# Tuning a helical minibinder against a Gemmobacter Hpt domain

The target was an Hpt domain-containing protein from Gemmobacter, and the sequence used may cover just one of its domains.

Target sequence: MSMSETPGHSATTTRPDPLGAIRQRFLALADSYSVEIEILMEDAADPAQTAEALGEVGAIAHRVAGVAATLGFERLGDLAARLDRQLTEARRQGALSVDSHDGLIREFHAAMEDLLERGRR

Starting design, a 93-residue minibinder: NEEYEDYSEDVKEIIKAIEEDDLEEAAELLESKKLDEDDLYELAFVLNNSEELFSSFSKWIKSGGPSNEEAYDKFVELLEIILDIMEEELKSR

Predicted starting complex, target first:
Amino acid sequence: MSMSETPGHSATTTRPDPLGAIRQRFLALADSYSVEIEILMEDAADPAQTAEALGEVGAIAHRVAGVAATLGFERLGDLAARLDRQLTEARRQGALSVDSHDGLIREFHAAMEDLLERGRR
Amino acid sequence: NEEYEDYSEDVKEIIKAIEEDDLEEAAELLESKKLDEDDLYELAFVLNNSEELFSSFSKWIKSGGPSNEEAYDKFVELLEIILDIMEEELKSR
């Protein structure tokens, strides 16, 4: 007699988990962002492109932070939020540099790649 | 700030409830208001551009979101619009 329940909602019916579908869409976005970050970091190595490339990494971090935390990907969301704040402050001060930000960007990218590996199952 | 003045009164009321962490009120407003696609897009845009508002919204999602089915459906639709915005930004690169 027992029916499967949708998490966090109606206790009497079974329906697809819409957050599951949203998480899958986010993983596809994360895959694209991961590739873009690799390209942007190659671009940032050219001094003429550093500020713009790192600014774009910051834009990615901003979008990821809000959605990742929302979907329960807390480590990724936390790293994204920290990176967004760091790059925003450095941009405001005219202090964007690869050396200053490379470590946190690598952590953010690695967390994204870890999530993508888990999500492919 | 002045960015909200052109938004519908329904959208502004929901934003205020989320700002105050009154998530039960936000859920009641999502259920009772007749939000059209433009209203939902305004909400999504505001949430996606404010870390503090989105943080409150994220806590709501982690708790399972609205328990009311109609409110939950709007809530899911809002998340889908946020993802639509992100996908569109990627295409424009």
């Amino acid at each position: 007699m027992s029916m499967s329940e949708t998490p966090g909602h109606s206790a009497t019916t079974t329906r697809p988990d819409p957050l599951g579908a949203i998480r899958q869409r986010f993983l596809a976005l994360a895959d694209s962002y991961s590739v873009e970050i690799e390209i942007l970091m190659e671009d940032a190595a050219d001094p003429a492109q550093t500020a713009e490339a790192l600014g774009e990494v910051g834009a990615i971090a901003h979008r990821v932070a809000g959605v990742a935390a929302t979907l329960g990907f807390e480590r990724l969301g936390d790293l994204a939020a920290r990176l967004d704040r760091q790059l925003t402050e450095a941009r405001r001060q005219g202090a964007l540099s690869v050396d200053s930000h490379d470590g946190l960007i690598r952590e953010f990218h690695a967390a994204m790649e870890d999530l993508l590996e888990r999500g492919r199952r | 700030n002045e960015e909200y003045e052109d938004y519908s009164e329904d959208v502004k009321e929901i934003i205020k409830a989320i700002e105050e962490d009154d998530l039960e009120e936000a859920a009641e407003l999502l259920e009772s208001k007749k939000l059209d696609e433009d209203d939902l897009y305004e909400l999504a845009f505001v949430l996606n551009n404010s870390e503090e508002l989105f943080s409150s919204f994220s806590k709501w999602i982690k708790s399972g979101g609205p328990s009311n089915e109609e409110a939950y459906d709007k809530f899911v639709e809002l998340l889908e619009i946020i993802l639509d915005i992100m996908e569109e930004e990627l295409k424009s690169r």

The site was mostly helical. One stretch of the target supplied P18, I22, R25, F26, L29, Y33 and E36, and another supplied H62, R63, A65, G66, V67 and T70, giving a largely nonpolar surface flanked by charges. The starting binder laid helices 4 and 5 across it, with helix 3 reaching target H62 and R63.

All structures and binding effects here are computed estimates that only experiments could confirm. Each trial mutated the current lead, the best binder so far, and was compared with it.

## Trial 1: I82Y

I82Y probably impaired binding. Binder I82, in helix 5, only grazed target V67, and tyrosine did little more, brushing G66 and V67. Elsewhere, binder E51 lost its salt bridge to target R85, F54 its contact with target V67, and S58 its hydrogen bond to target T70. The bulky ring may have unsettled helix 4. The starting design stayed in the lead.

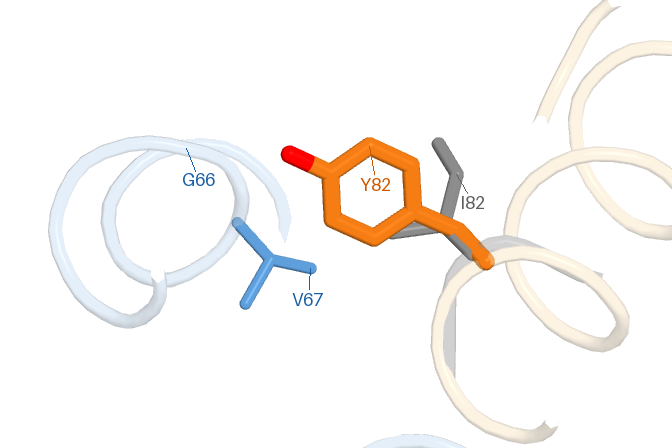
I82Y near target G66 and V67, with the old side chain in gray, the new one in orange and target residues in blue. The close-ups each come from a single predicted structure, whose polar contacts are dashed; only those that persist from model to model count as bonds in the text.

## Trial 2: S58G/M86Y/E87D

The S58G/M86Y/E87D variant was predicted to bind about as well as the current lead. In helix 4, glycine gave up the serine's hydrogen bond to target T70. In helix 5, Y86 kept methionine's contacts with target L29, R63 and V67, lost Y33, and hydrogen-bonded to the R63 backbone. The shorter D87 still paired with target R25 but no longer reached L29. Gains and losses may have cancelled, and the mutations were not kept.

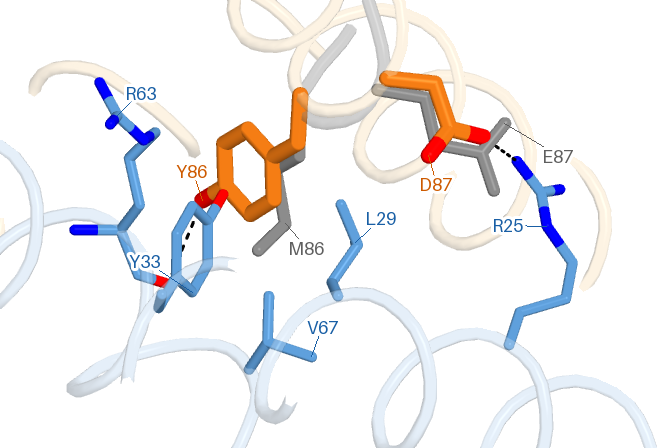
M86Y and E87D with target R25, L29, Y33, R63 and V67.

## Trial 3: W60H

Binding was modelled for W60H, which helped. Neither residue at this helix 4 position made steady contact with the target, so the effect was presumably indirect.

Binder E51 settled against target A65, F75 met target T70, and K62 hydrogen-bonded to the T70 backbone. Other contacts went, including the salt bridge from binder E51 to target R85. A smaller ring may have let helix 4 sit differently, though the contacts give no clear explanation. W60H was carried forward.

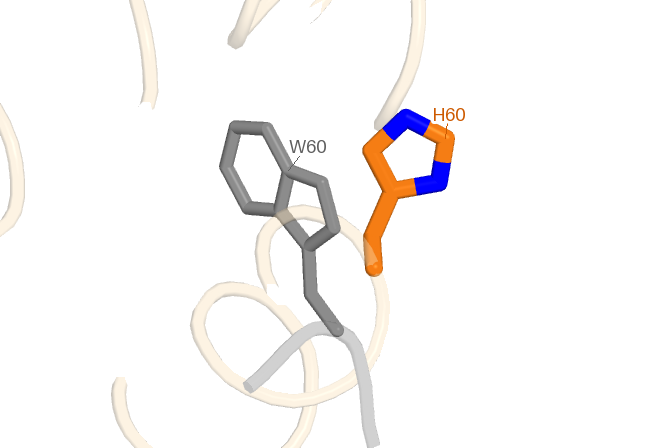
W60H, with no target residue close enough to be drawn.

## Trial 4: R93F

Predicted affinity following R93F turned out lower. In the current lead, the binder's terminal arginine lay lightly against target E36, E56 and A59. Phenylalanine made firmer contact with E36, but it put a nonpolar ring beside an acid and removed a positive charge that probably suited this edge. R93 stayed.

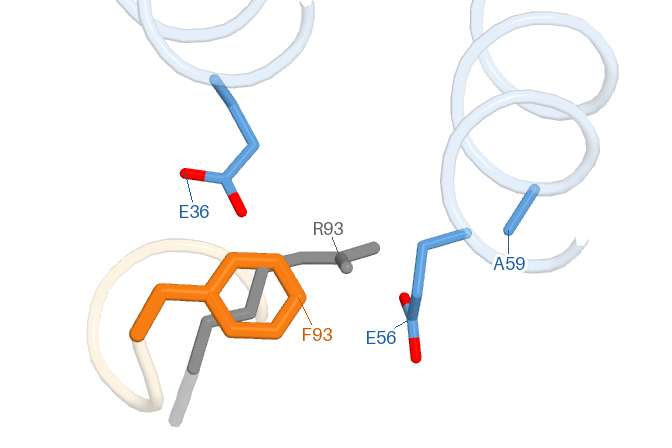
R93F with target E36, E56 and A59.

## Trial 5: L83Y

L83Y probably impaired binding severely. Binder L83 sat midway along helix 5, against target I22 and R25. With tyrosine there, the complex could not be modelled reliably, leaving no new contacts to interpret. The ring may simply have been too large for the space, and it was rejected.

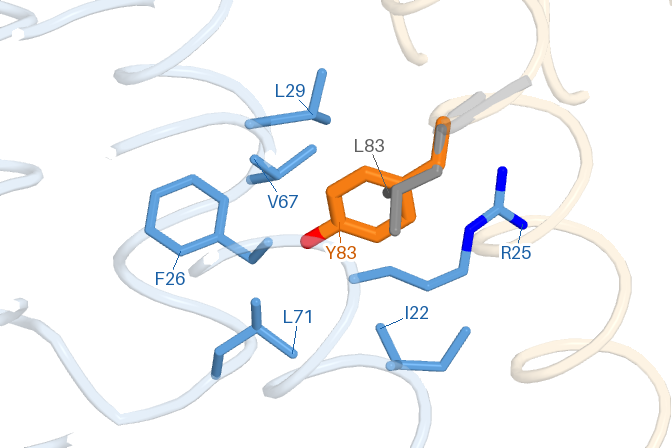
L83Y with target I22, R25, F26, L29, V67 and L71.

## Trial 6: V11I

The V11I variant was expected to be less able to bind the target. Position 11 lies in helix 1, and neither side chain had a steady target contact. Binder E51 did end up near target D84, an unfavorable meeting of acids, but how a distant extra methylene would cause that is unclear. Valine was retained.

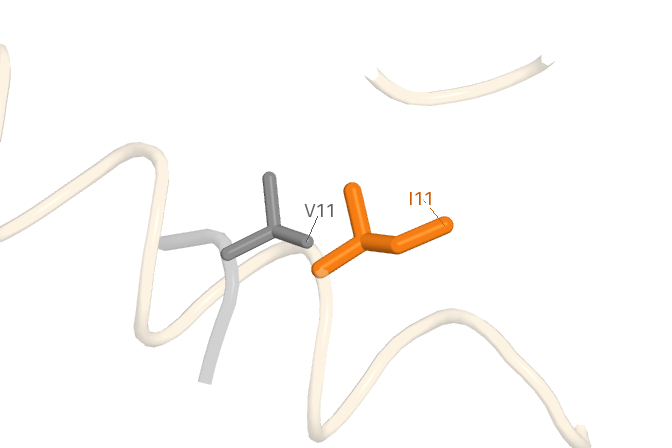
V11I, with no target residue near enough to be drawn.

## Trial 7: N48L

Binding was computed for N48L, which improved it. In the current lead, this helix 3 asparagine only skimmed target H62 and R63, whereas leucine rested properly against R63. Arginine carries its charge at the end of a hydrocarbon stem, which may have given leucine a nonpolar surface to cover. N48L joined W60H in the current lead.

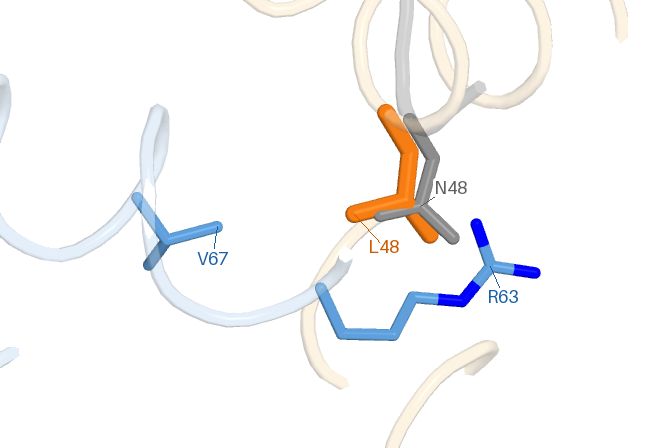
N48L beside target R63 and V67.

## Trial 8: L83V

Predicted affinity following L83V was essentially unchanged. Valine kept leucine's contact with target R25 but fell short of I22. Set beside the tyrosine result, this suggests that binder position 83 tolerated a smaller aliphatic side chain far better than a large aromatic one. With nothing gained, leucine stayed.

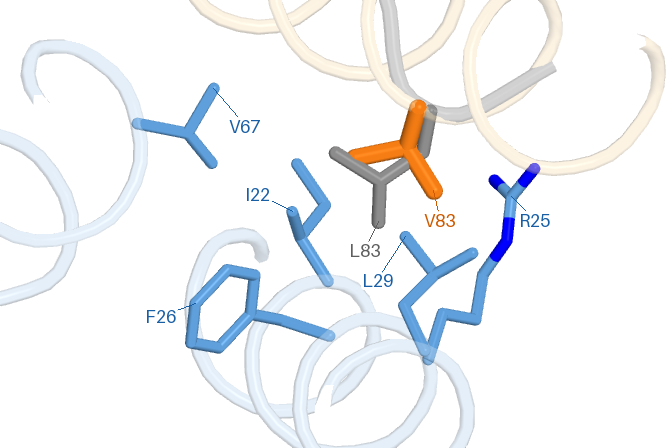
L83V with target I22, R25, F26, L29 and V67.

## Trial 9: Y72G

Y72G probably weakened binding. Binder Y72, early in helix 5, lay against target P18, and glycine left no steady contact there. Aromatic rings make good partners for proline, while glycine also tends to destabilize helices, so either loss could have mattered. The tyrosine was kept.

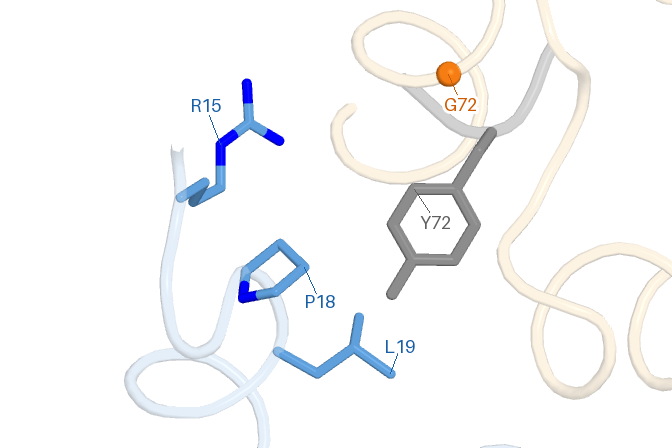
Y72G near target R15, P18 and L19.

## Trial 10: E51R/G65L/R93A

The E51R/G65L/R93A variant was predicted to bind less well. In helix 4, R51 traded glutamate's contact with target A65 for one with H62 and a salt bridge to target D84. Binder loop position 65 had no steady target contact before or after. A93 lost the salt bridge that arginine had by now formed with target E36.

That loss echoed R93F, although replacing a loop glycine can also strain a fold, and the effects could not be separated. None of these mutations was kept.

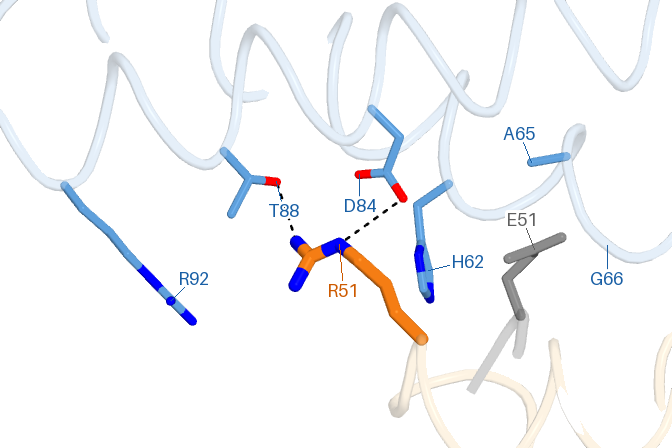
E51R with target H62, A65, G66, D84, T88 and R92.

## Trial 11: L48E

Binding was modelled for L48E, which hurt it. An acid might seem a natural partner for target R63, but glutamate made only glancing contact with H62 and R63 and formed no salt bridge. Binder N49 also lost its hydrogen bond to target R63, and L90 came away from target L29. As in trial 7, nonpolar contact seemed to serve position 48 better, and leucine remained.

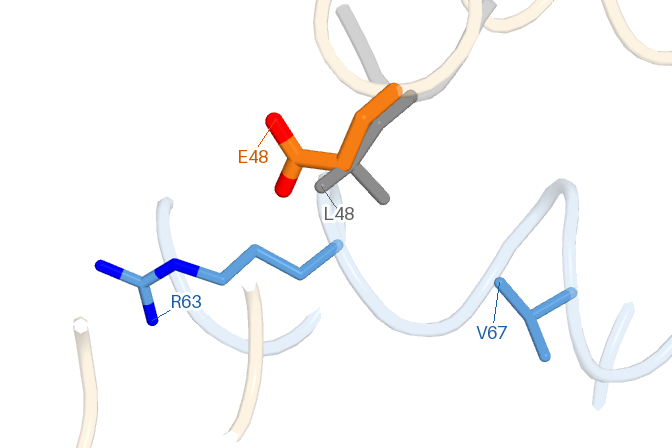
L48E beside target R63 and V67.

## Trial 12: L48V/F54Y/L83Q

Predicted affinity following L48V/F54Y/L83Q turned out much lower. V48 still lay against target R63 and added a backbone hydrogen bond. Y54, in helix 4, kept phenylalanine's contacts with target G66 and T70 but lost V67. Q83 touched target R25 and L29 and hydrogen-bonded to the I22 backbone, while binder L90 lost target L29.

Polar groups at 54 and 83 may have cost more to bury than the new hydrogen bonds repaid, but no single mutation could be blamed. The variant was dropped.

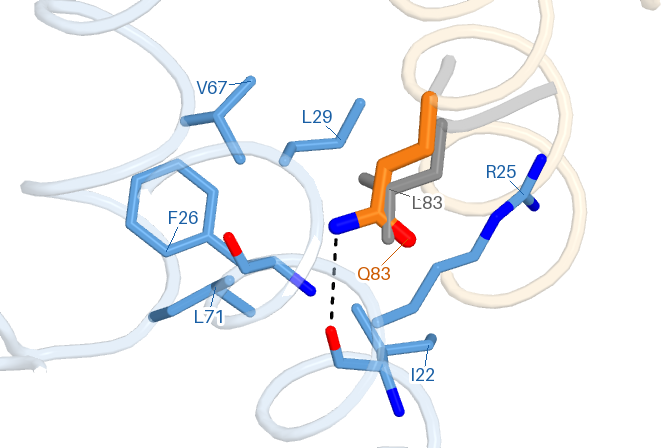
L83Q with target I22, R25, F26, L29, V67 and L71.

## Trial 13: E69V/E80R/E89I

E69V/E80R/E89I probably impaired binding badly. These helix 5 glutamates had respectively brushed target R15, rested against I22 and formed a salt bridge with R63. After mutation the binder shifted: V69 lay loosely near target L29, Y33 and R63, R80 grazed T70, and I89 had no steady contact.

Making this helix less acidic opposite an arginine-bearing surface may have removed charges that kept it aligned. The current lead was unchanged.

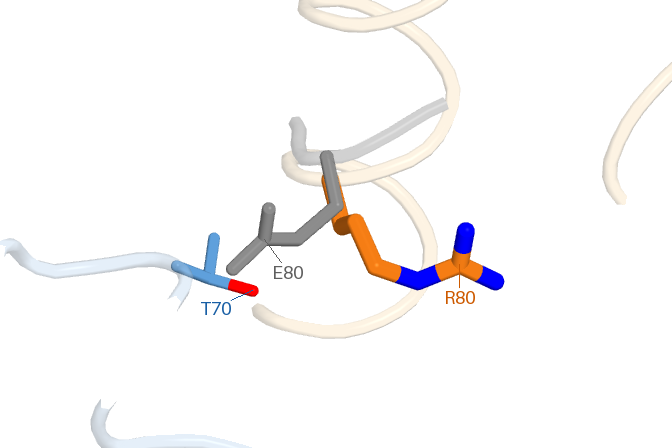
E80R and target T70, with the old binder laid onto the new pose.

## Trial 14: N49D/F54L/L90E

The N49D/F54L/L90E variant was predicted to be better able to bind the target. In helix 3, D49 turned asparagine's hydrogen bond with target R63 into a salt bridge and added hydrogen bonding to H62. L54 still covered target G66 and V67, though no longer T70. E90, late in helix 5, kept leucine's contacts with target L29 and Y33, lost S32, and came close to the like-charged E36. Binder L83 also gained contact with target F26.

The new charge pair is an appealing explanation, but none of these mutations was tested alone. They entered the current lead together.

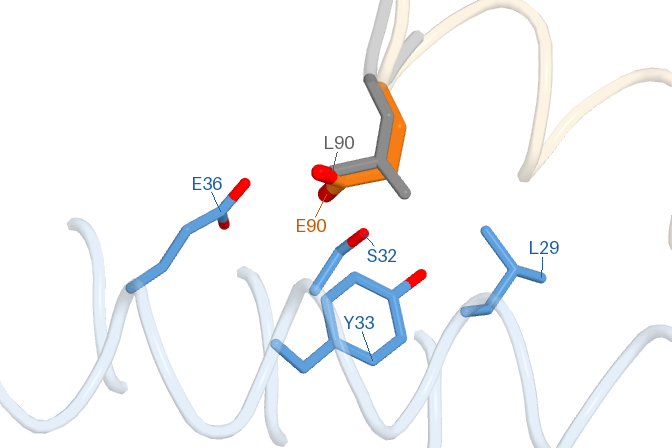
L90E with target L29, S32, Y33 and E36.

## Trial 15: D22K/E28K/S50D

Binding was computed for D22K/E28K/S50D, which neither helped nor hurt appreciably. Binder positions 22 and 50 lie in loops and 28 in helix 2, and none had steady target contact before or after. These charge changes were apparently too peripheral to matter, and they were not adopted.

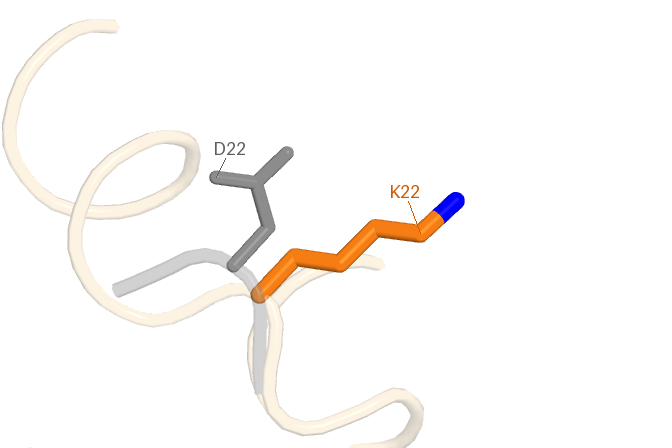
D22K, with no target residue close enough to be drawn.

## Trial 16: E80H/M86I/E89V

Predicted affinity following E80H/M86I/E89V was lower. H80 kept glutamate's contact with target I22 and added hydrogen bonding to R25. Binder M86 had spanned target F26, L29, Y33, R63 and V67, but the shorter, branched isoleucine reached only L29 and Y33.

V89 could not keep glutamate's salt bridge to target R63, and binder D49 lost its bridge to that arginine too. Thinner packing and lost charge pairing were both plausible causes, and the variant was set aside.

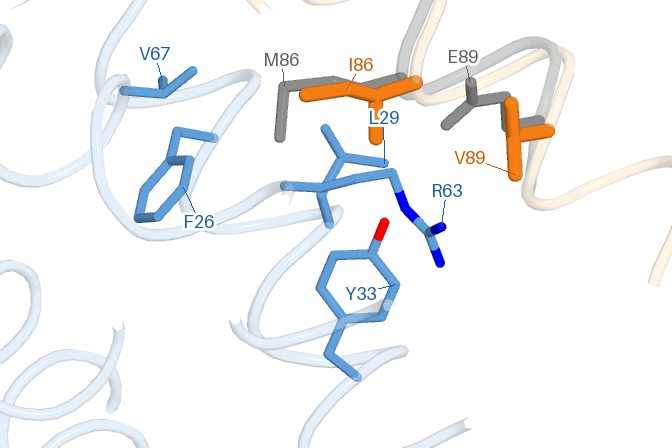
M86I and E89V with target F26, L29, Y33, R63 and V67.

## Trial 17: E80H

E80H alone probably made little difference to binding. Histidine again lay against target I22 and hydrogen-bonded to R25, with no evident net benefit. This points to M86I, E89V or both as the source of the previous trial's decline. The current lead kept E80.

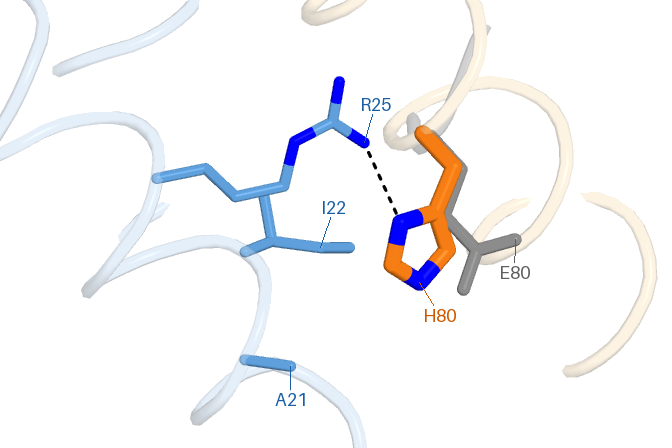
E80H with target A21, I22 and R25.

## Trial 18: D84T

The D84T variant was expected to bind about as well as the current lead. In binder helix 5, aspartate's salt bridge to target R25 gave way to a hydrogen bond from threonine, and binder E80 gained a backbone hydrogen bond with the same arginine. With binder E87 still available to pair with it, a neutral polar side chain seemed sufficient. The mutation was not kept.

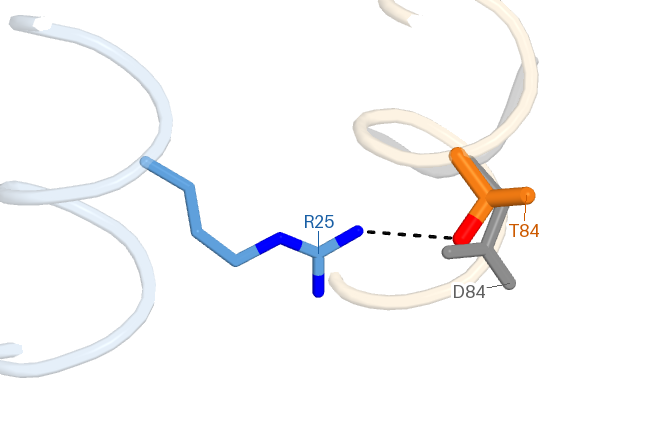
D84T beside target R25.

## The final design

The best design came from trial 14 and carried N48L/N49D/F54L/W60H/L90E. Its interface was modelled with confidence, and its predicted binding was far better than that of the starting design.

Final sequence: NEEYEDYSEDVKEIIKAIEEDDLEEAAELLESKKLDEDDLYELAFVLLDSEELLSSFSKHIKSGGPSNEEAYDKFVELLEIILDIMEEEEKSR

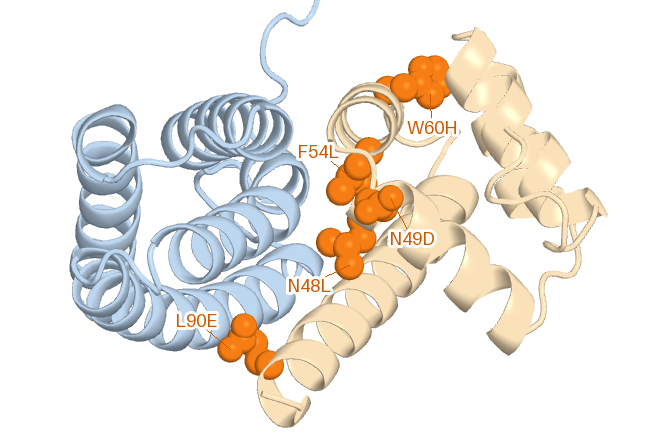
The final complex, with the target in pale blue, the binder in pale orange and side chains that differ from the start as orange spheres.

## What this target wants from a binder

The predictions favored a nonpolar center, with binder L79, L83 and M86 covering target I22, F26, L29 and V67, and L54 lying over target G66 and V67. Position 83 suited leucine or valine, and position 86 seemed to need a long reach. At the edge, Y72 was worth keeping against target P18.

Around target R63, the favored arrangement combined leucine at binder position 48 with acids at 49 and 89, although those acids were only ever changed alongside other mutations. Target R25 paired with binder D84 and E87, with threonine acceptable at 84, and target E36 was best met by binder R93. Away from the interface, histidine was preferred to tryptophan at binder position 60.

The predictions argued against tyrosine at binder positions 82 and 83, glutamate at 48, glycine at 72 and isoleucine at 11. Combinations that put polar groups in the center or stripped acids from helix 5 fared especially poorly, and extra hydrogen bonds were no guarantee of better predicted binding.